User: The target is a lipocalin-like domain-containing protein from Hoylesella buccalis.

Target sequence: MTSCGDDDSVEDISFVKGELYQTTWSGQQVYYDNQGNVKAVEHFYLEFQKEPTAYYIQTDEEDIQRKSFTYKIEGKMLYAVDGVIFGHWTILEKTKNKMTMQAFKPKKCLVVLNRIS

Starting minibinder: NLSKAERRLAIANIVFPAFKYIEEMRQEMLEEAGGNEEAEEEIDDEVAFSHSILKDIADRLLEAVDQ

Co-folded model of the target and the binder:
């Protein structure tokens, strides 16, 4: 289907195939209250291996727990299942070493990822 | 017979298109809302609800695979 004007110019904020392979990210998830104030911030790490395998590493508890999840990247979307990282995540801002993403888990939230390797 | 890993991937292959569809519908509804913040909040609440239902279904399917 052809639309009037061009498609949205968001190719700079899309995943490149294989981009996450063998990367590790420090992440935080920001929760907001109804007034728009920061209610909570959750910290974690993500370790991406070859699709579809990744790991979520919880750092908010005394013990470090590493849990696998299944993921896929497509366009500006990251999809995940299995455990804590269930959902779809949309890139809002992206550089080589930082991603800001919107997610539903199940409530809408902001996730900020900073690459550490 | 499929391995546990293959069955889990098959479930993901069903769930991932559903996530794509939910986001596509969200974008269409947001466009129709025309920047109205109250309407946008209702749209995101509906997406969150759809997401929670999908999570319940996926969790049950994945749990059955692991038995």
């Amino acid at each position: 289907m052809t639309s009037c004007g061009d498609d949205d110019s968001v190719e700079d904020i899309s995943f490149v195939k294989g981009e996450l392979y063998q990367t590790t990210w420090s992440g935080q998830q920001v929760y907001y209250d109804n007034q728009g104030n920061v209610k909570a911030v959750e910290h974690f790490y993500l370790e991406f291996q070859k699709e579809p395998t990744a790991y979520y590493i919880q750092t908010d508890e005394e013990d470090i727990q590493r849990k696998s999840f299944t993921y896929k990247i497509e366009g500006k979307m990251l999809y995940a299942v299995d455990g804590v990282i269930f959902g779809h995540w949309t890139i809002l801002e992206k550089t080589k070493n930082k991603m800001t993403m919107q997610a539903f888990k199940p409530k809408k939230c902001l996730v900020v990822l900073n690459r550490i390797s | 017979n499929l391995s546990k890993a293959e069955r889990r991937l098959a479930i993901a292959n069903i769930v991932f298109p559903a996530f794509k569809y939910i986001e596509e519908m969200r974008q269409e509804m947001l466009e129709e809302a025309g920047g109205n913040e109250e309407a946008e909040e209702e749209i995101d609440d509906e997406v969150a609800f759809s997401h929670s239902i999908l999570k319940d279904i996926a969790d049950r399917l994945l749990e059955a695979v692991d038995q």

Where is the site?

Reply: Two binder helices cover target strands and loops bearing Tyr79, Phe86, His88 and Phe104, with charged residues nearby. All structures and binding changes here are computed, not measured in a laboratory. Each variant mutates the reference, the best binder so far.

User: Which way does affinity move with phenylalanine 19 to methionine, glutamate 46 to glycine and histidine 51 to leucine?

Reply: Sharply upward in the prediction, making this the reference. On the first helix, Met19 keeps the same target neighbours. On the second, Leu51 loses a backbone hydrogen bond to target Phe104 but reaches Phe86, perhaps suiting that aromatic patch. Gly46 makes no steady contact, and no mutation earns sole credit.

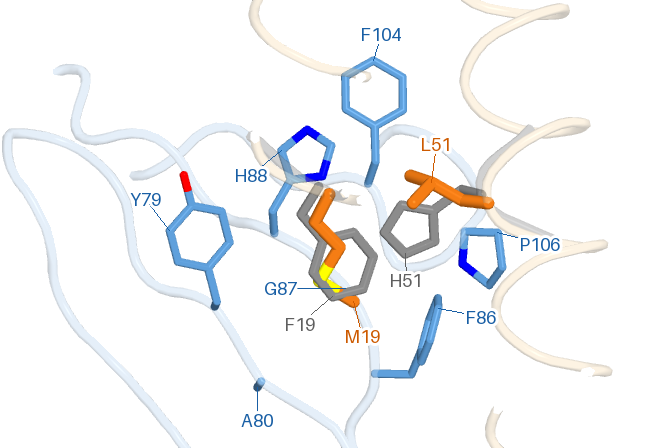
Phenylalanine 19 to methionine and histidine 51 to leucine (old gray, new orange), near target Phe86 and His88 (blue). These views use one predicted model apiece and draw its polar contacts as dashes; the discussion ignores those that don't recur across predictions.

User: For glutamate 28 to arginine with leucine 51 to aspartate, what is the direction of any binding change?

Reply: Downward: predicted binding deteriorates. Asp51 hydrogen-bonds to target His88 but gives up leucine's packing, probably leaving a charge in greasy surroundings. Position 28 has no steady partner.

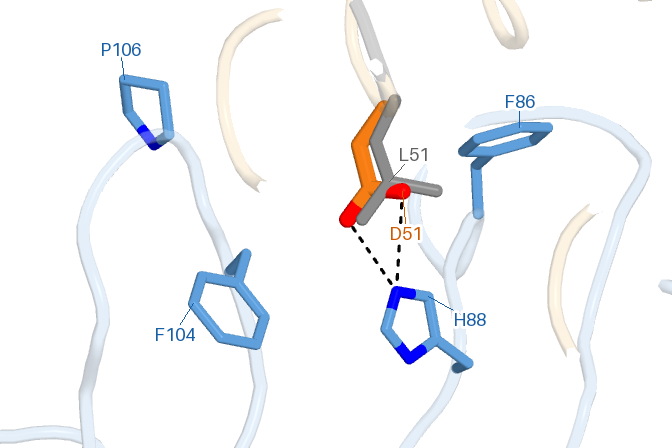
Leucine 51 to aspartate, near target His88 and Phe104.

User: How would glutamate 23 to leucine and alanine 48 to methionine change engagement?

Reply: They greatly weaken predicted engagement. Leucine cannot make Glu23's hydrogen bond to target His88, and methionine adds bulk where Ala48 only grazes the target. The variant cannot be placed reliably, so the cause is uncertain.

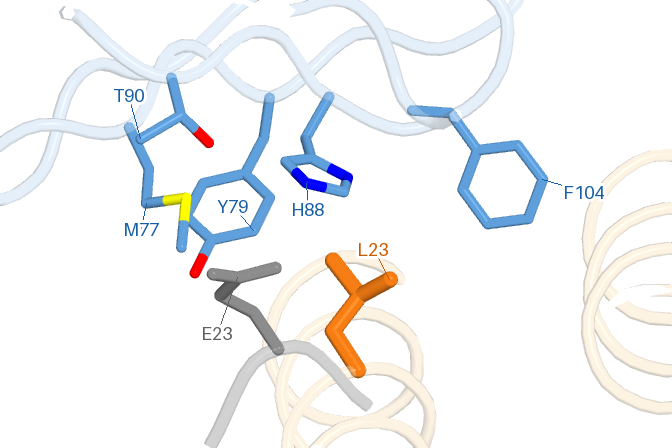
Glutamate 23 to leucine, near target Met77 and His88.

User: Where does affinity go with methionine 19 to asparagine, serine 52 to aspartate, lysine 55 to glutamine and glutamate 63 to alanine?

Reply: Far downward, as modelled. The shorter Asn19 only skims the patch methionine covers, binder positions 52 and 55 let go of target Pro106, and the binder shifts. Position 63 has no steady contact.

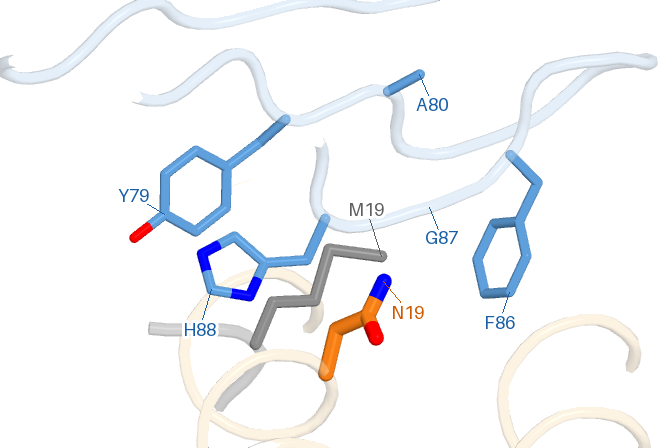
Methionine 19 to asparagine, near target Tyr79 and Phe86.

User: For arginine 26 to threonine with aspartate 44 to proline, does binding move?

Reply: Predicted binding deteriorates greatly. Both original residues rest on target Phe104, and Asp44 forms a salt bridge with target Lys108. Proline removes that charge and may distort the second helix, though no dependable arrangement emerges to show this.

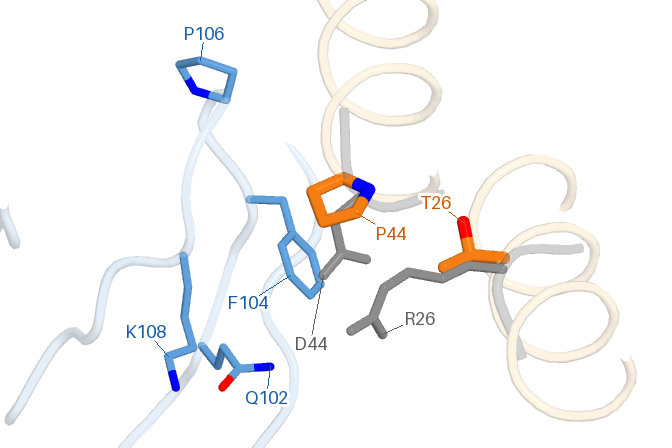
Arginine 26 to threonine and aspartate 44 to proline, near target Phe104 and Lys108.

User: How would methionine 19 to tyrosine, lysine 20 to isoleucine and leucine 51 to methionine affect engagement?

Reply: They weaken modelled engagement greatly. Tyr19 adds a hydrogen bond to the target's Ala80 backbone and Met51 retains leucine's contacts, but Ile20 loses the salt bridge to target Glu74. That loss, or tyrosine's bulk, may outweigh the gain.

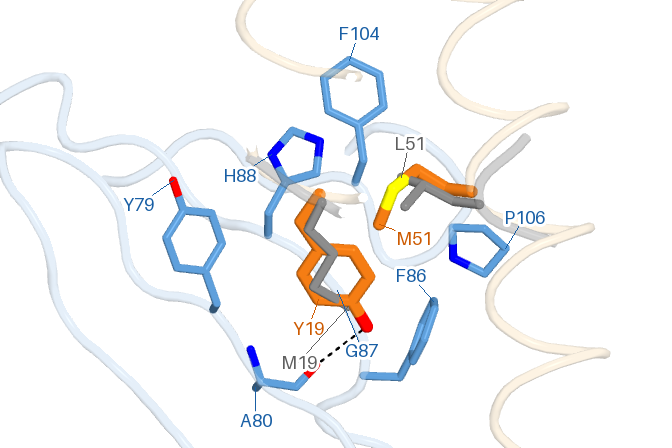
Methionine 19 to tyrosine and leucine 51 to methionine, near target Ala80 and His88.

User: Which way does affinity move with alanine 12 to serine and phenylalanine 16 to leucine?

Reply: Steeply downward, by prediction. Phe16 spans target Thr70 to Lys72 and Tyr79 to Val81, whereas leucine reaches only Tyr79 and Val81, suggesting that reach matters. Ser12 moves from target Thr70 to Val81, and binder Glu23 loses its hydrogen bond.

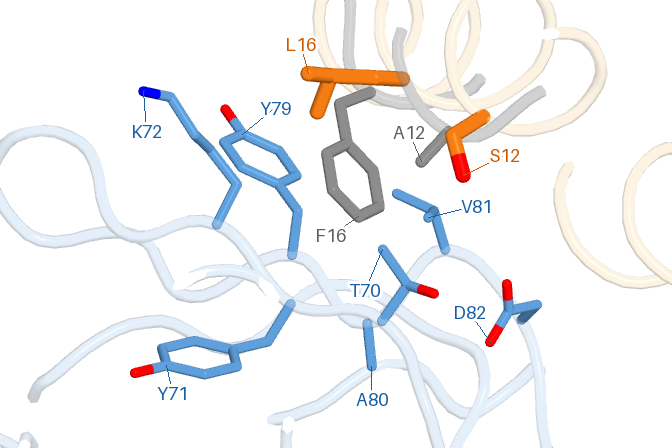
Alanine 12 to serine and phenylalanine 16 to leucine, near target Thr70 and Val81.

User: For leucine 51 to histidine with leucine 62 to glutamate, what happens to binding?

Reply: Computed binding deteriorates. His51 hydrogen-bonds to target His88 but leaves Phe86. Glu62 replaces packing against target Asp82 with a nearby like charge, which probably repels it.

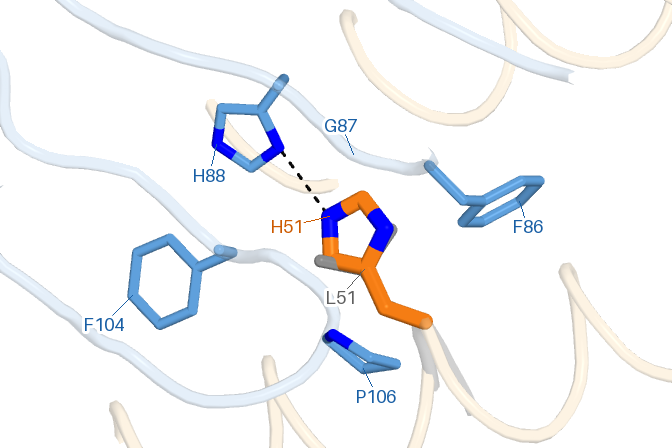
Leucine 51 to histidine, near target Phe86 and His88.

User: How would arginine 8 to leucine and lysine 55 to glutamate change engagement?

Reply: They strengthen predicted engagement, giving a new reference. Glu55 stays against target Phe86 and gains a salt bridge to target Lys105. This plausibly outweighs Leu8 losing the bridge to target Asp82 and binder Leu51 shedding some packing.

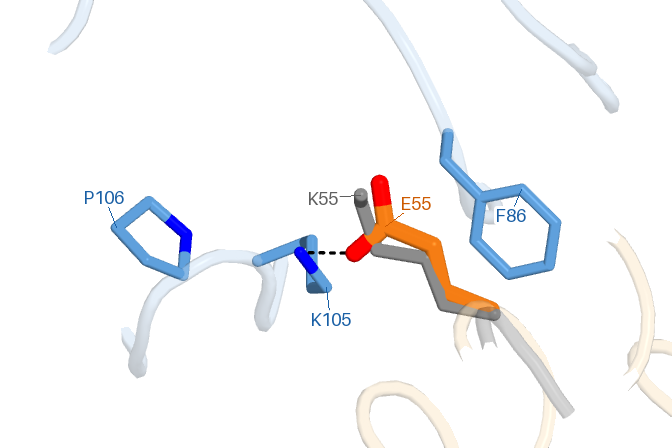
Lysine 55 to glutamate, near target Phe86 and Lys105.

User: Where does affinity go with phenylalanine 16 to methionine and leucine 51 to threonine?

Reply: Far downward in the model. Met16 keeps phenylalanine's partners except target Ala80. The smaller, more polar Thr51 exchanges target His88 and Phe104 for Phe86, possibly the costlier change.

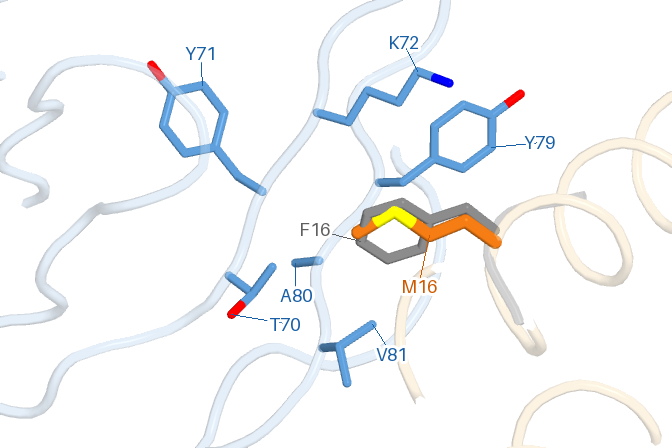
Phenylalanine 16 to methionine, near target Tyr71 and Ala80.

User: For methionine 19 to tyrosine with leucine 54 to tryptophan, which way does binding go?

Reply: Downward: expected binding deteriorates. Both positions lose target Phe86, and Trp54 finds no lasting partner, so the larger rings may fit poorly.

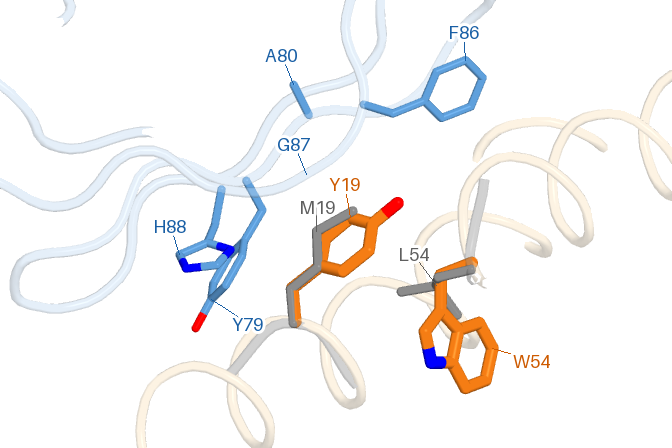
Methionine 19 to tyrosine and leucine 54 to tryptophan, near target Phe86.

User: How would leucine 8 to arginine, proline 17 to alanine, alanine 48 to valine and alanine 58 to threonine alter engagement?

Reply: They strengthen modelled engagement, and this becomes the reference. Arg8 restores the bridge to target Asp82, Val48 reaches target Lys107 as well as Phe104, and Thr58 stays on target Phe86. Ala17, outside the contact surface, may steady the first helix. Their contributions cannot be separated.

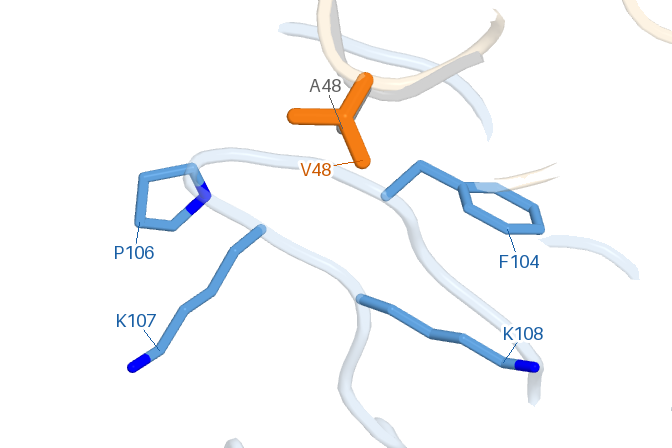
Alanine 48 to valine, near target Phe104 and Lys107.

User: Which way does affinity move with phenylalanine 16 to methionine, methionine 19 to leucine and threonine 58 to methionine?

Reply: Downward, as predicted. Met16 loses target Ala80 and the branched Leu19 loses target His88. Met58 extends to target Val81 and Asp82, apparently without compensating.

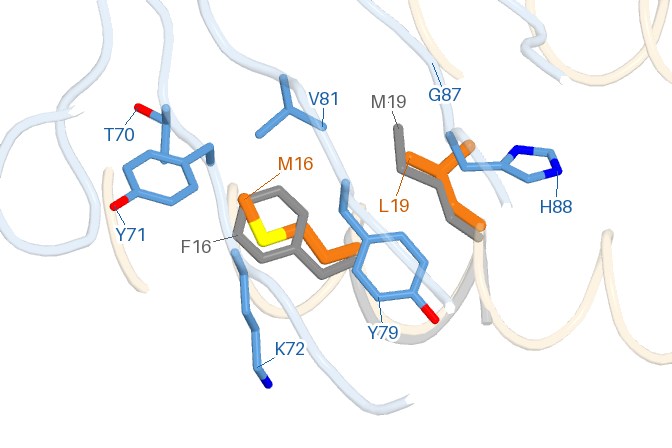
Phenylalanine 16 to methionine and methionine 19 to leucine, near target Tyr79 and His88.

User: For arginine 8 to glutamine, glutamate 23 to aspartate and glutamate 55 to leucine, does binding change?

Reply: Predicted binding deteriorates. The salt bridges to target Asp82 and Lys105 disappear, and Asp23 seems too short to hydrogen-bond with target His88. New packing against target Pro106 apparently falls short of replacing them.

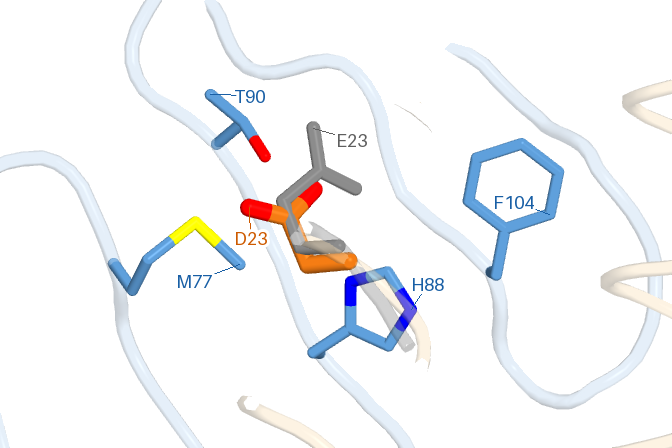
Glutamate 23 to aspartate, near target Met77 and His88.

User: How would leucine 9 to asparagine, methionine 19 to leucine, isoleucine 22 to histidine and arginine 26 to tryptophan change engagement?

Reply: They greatly weaken computed engagement. His22 hydrogen-bonds to target His88, while Leu19 loses that residue and Glu23 loses its bond to it, suggesting competition. Asn9 loosens from target Pro52, and Trp26 adds target Gln102.

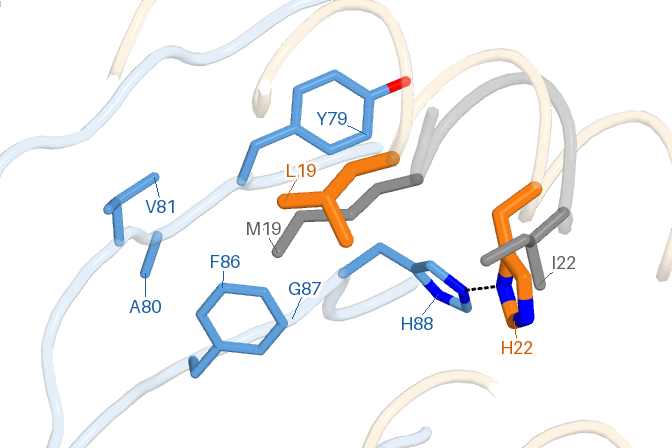
Methionine 19 to leucine and isoleucine 22 to histidine, near target His88.

User: Where does affinity go with phenylalanine 16 to methionine, methionine 19 to glutamine and asparagine 36 to serine?

Reply: Predicted affinity stays about level, so the reference stands. Met16 again loses target Ala80. Gln19 leaves target Phe86 and His88 but hydrogen-bonds to Ala80's backbone, perhaps compensating. Ser36 sits in a binder loop without steady contact.

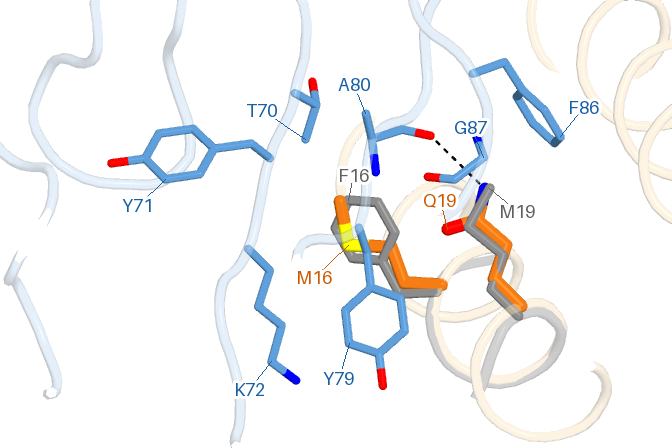
Phenylalanine 16 to methionine and methionine 19 to glutamine, near target Tyr79 and Ala80.

User: For valine 15 to isoleucine, leucine 51 to phenylalanine and leucine 62 to tyrosine, which way does binding go?

Reply: Downward: modelled binding deteriorates greatly. Ile15 and Tyr62 keep their partners, while Phe51 loses target Lys105 and Met19 loses target His88. Crowding is possible, but these modest changes hardly explain the drop.

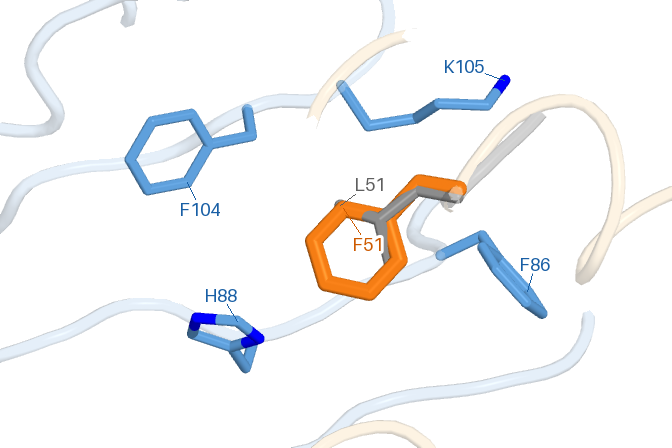
Leucine 51 to phenylalanine, near target His88 and Phe104.

User: How would valine 15 to glutamine, phenylalanine 16 to tyrosine, glutamate 23 to leucine and serine 52 to glutamate affect engagement?

Reply: They weaken predicted engagement greatly. Gln15 largely withdraws from target Val81 and Phe86, and Leu23 cannot hydrogen-bond to target His88. Tyr16's new bonds to the target backbone at Thr70 and Tyr71 seem insufficient. Binder position 52 remains peripheral.

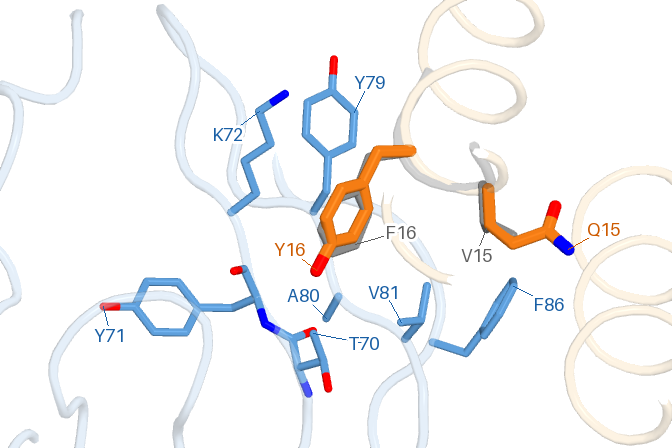
Valine 15 to glutamine and phenylalanine 16 to tyrosine, near target Tyr71 and Val81.

User: Which design is best overall?

Reply: The reference carrying Ala17, Met19, Gly46, Val48, Leu51, Glu55 and Thr58. Its interface is confidently modelled, and its predicted binding far exceeds the starting design's.

Final sequence: NLSKAERRLAIANIVFAAMKYIEEMRQEMLEEAGGNEEAEEEIDDGVVFSLSILEDITDRLLEAVDQ

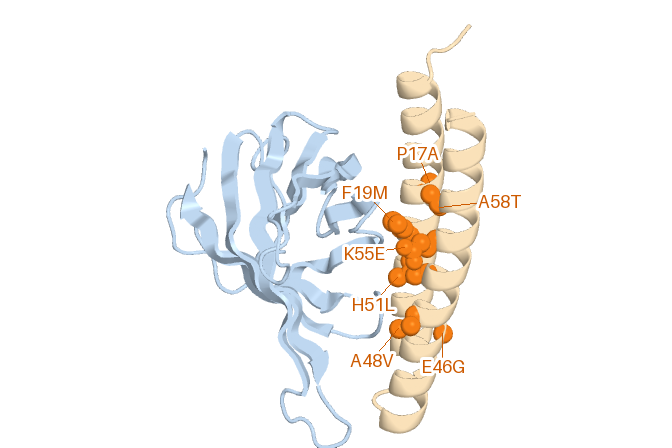
The final complex, with the target pale blue, the binder pale orange and changed side chains as orange spheres.

User: What does this target want from a binder?

Reply: The predictions favor a nonpolar core of well-matched size, though grouped mutations make each preference an inference. On the first helix, Val15 covers target Val81, Phe16 spans the target's strands, and Met19 lies between target Tyr79 and His88. Methionine 16 with glutamine 19 is also tolerated. On the second helix, Val48 and Leu51 cover target Phe104, while Leu54 and Thr58 meet target Phe86.

Around that core, they favor Glu23 hydrogen-bonding to target His88, and binder Arg8, Lys20, Asp44 and Glu55 pairing with target Asp82, Glu74, Lys108 and Lys105, respectively. They disfavor variants with leucine at 16, polar or aromatic residues at 51, larger rings at 19 or 54, proline at 44, or a negative charge at 62. An added hydrogen bond is no assurance of better predicted binding when existing packing or charge pairs are lost.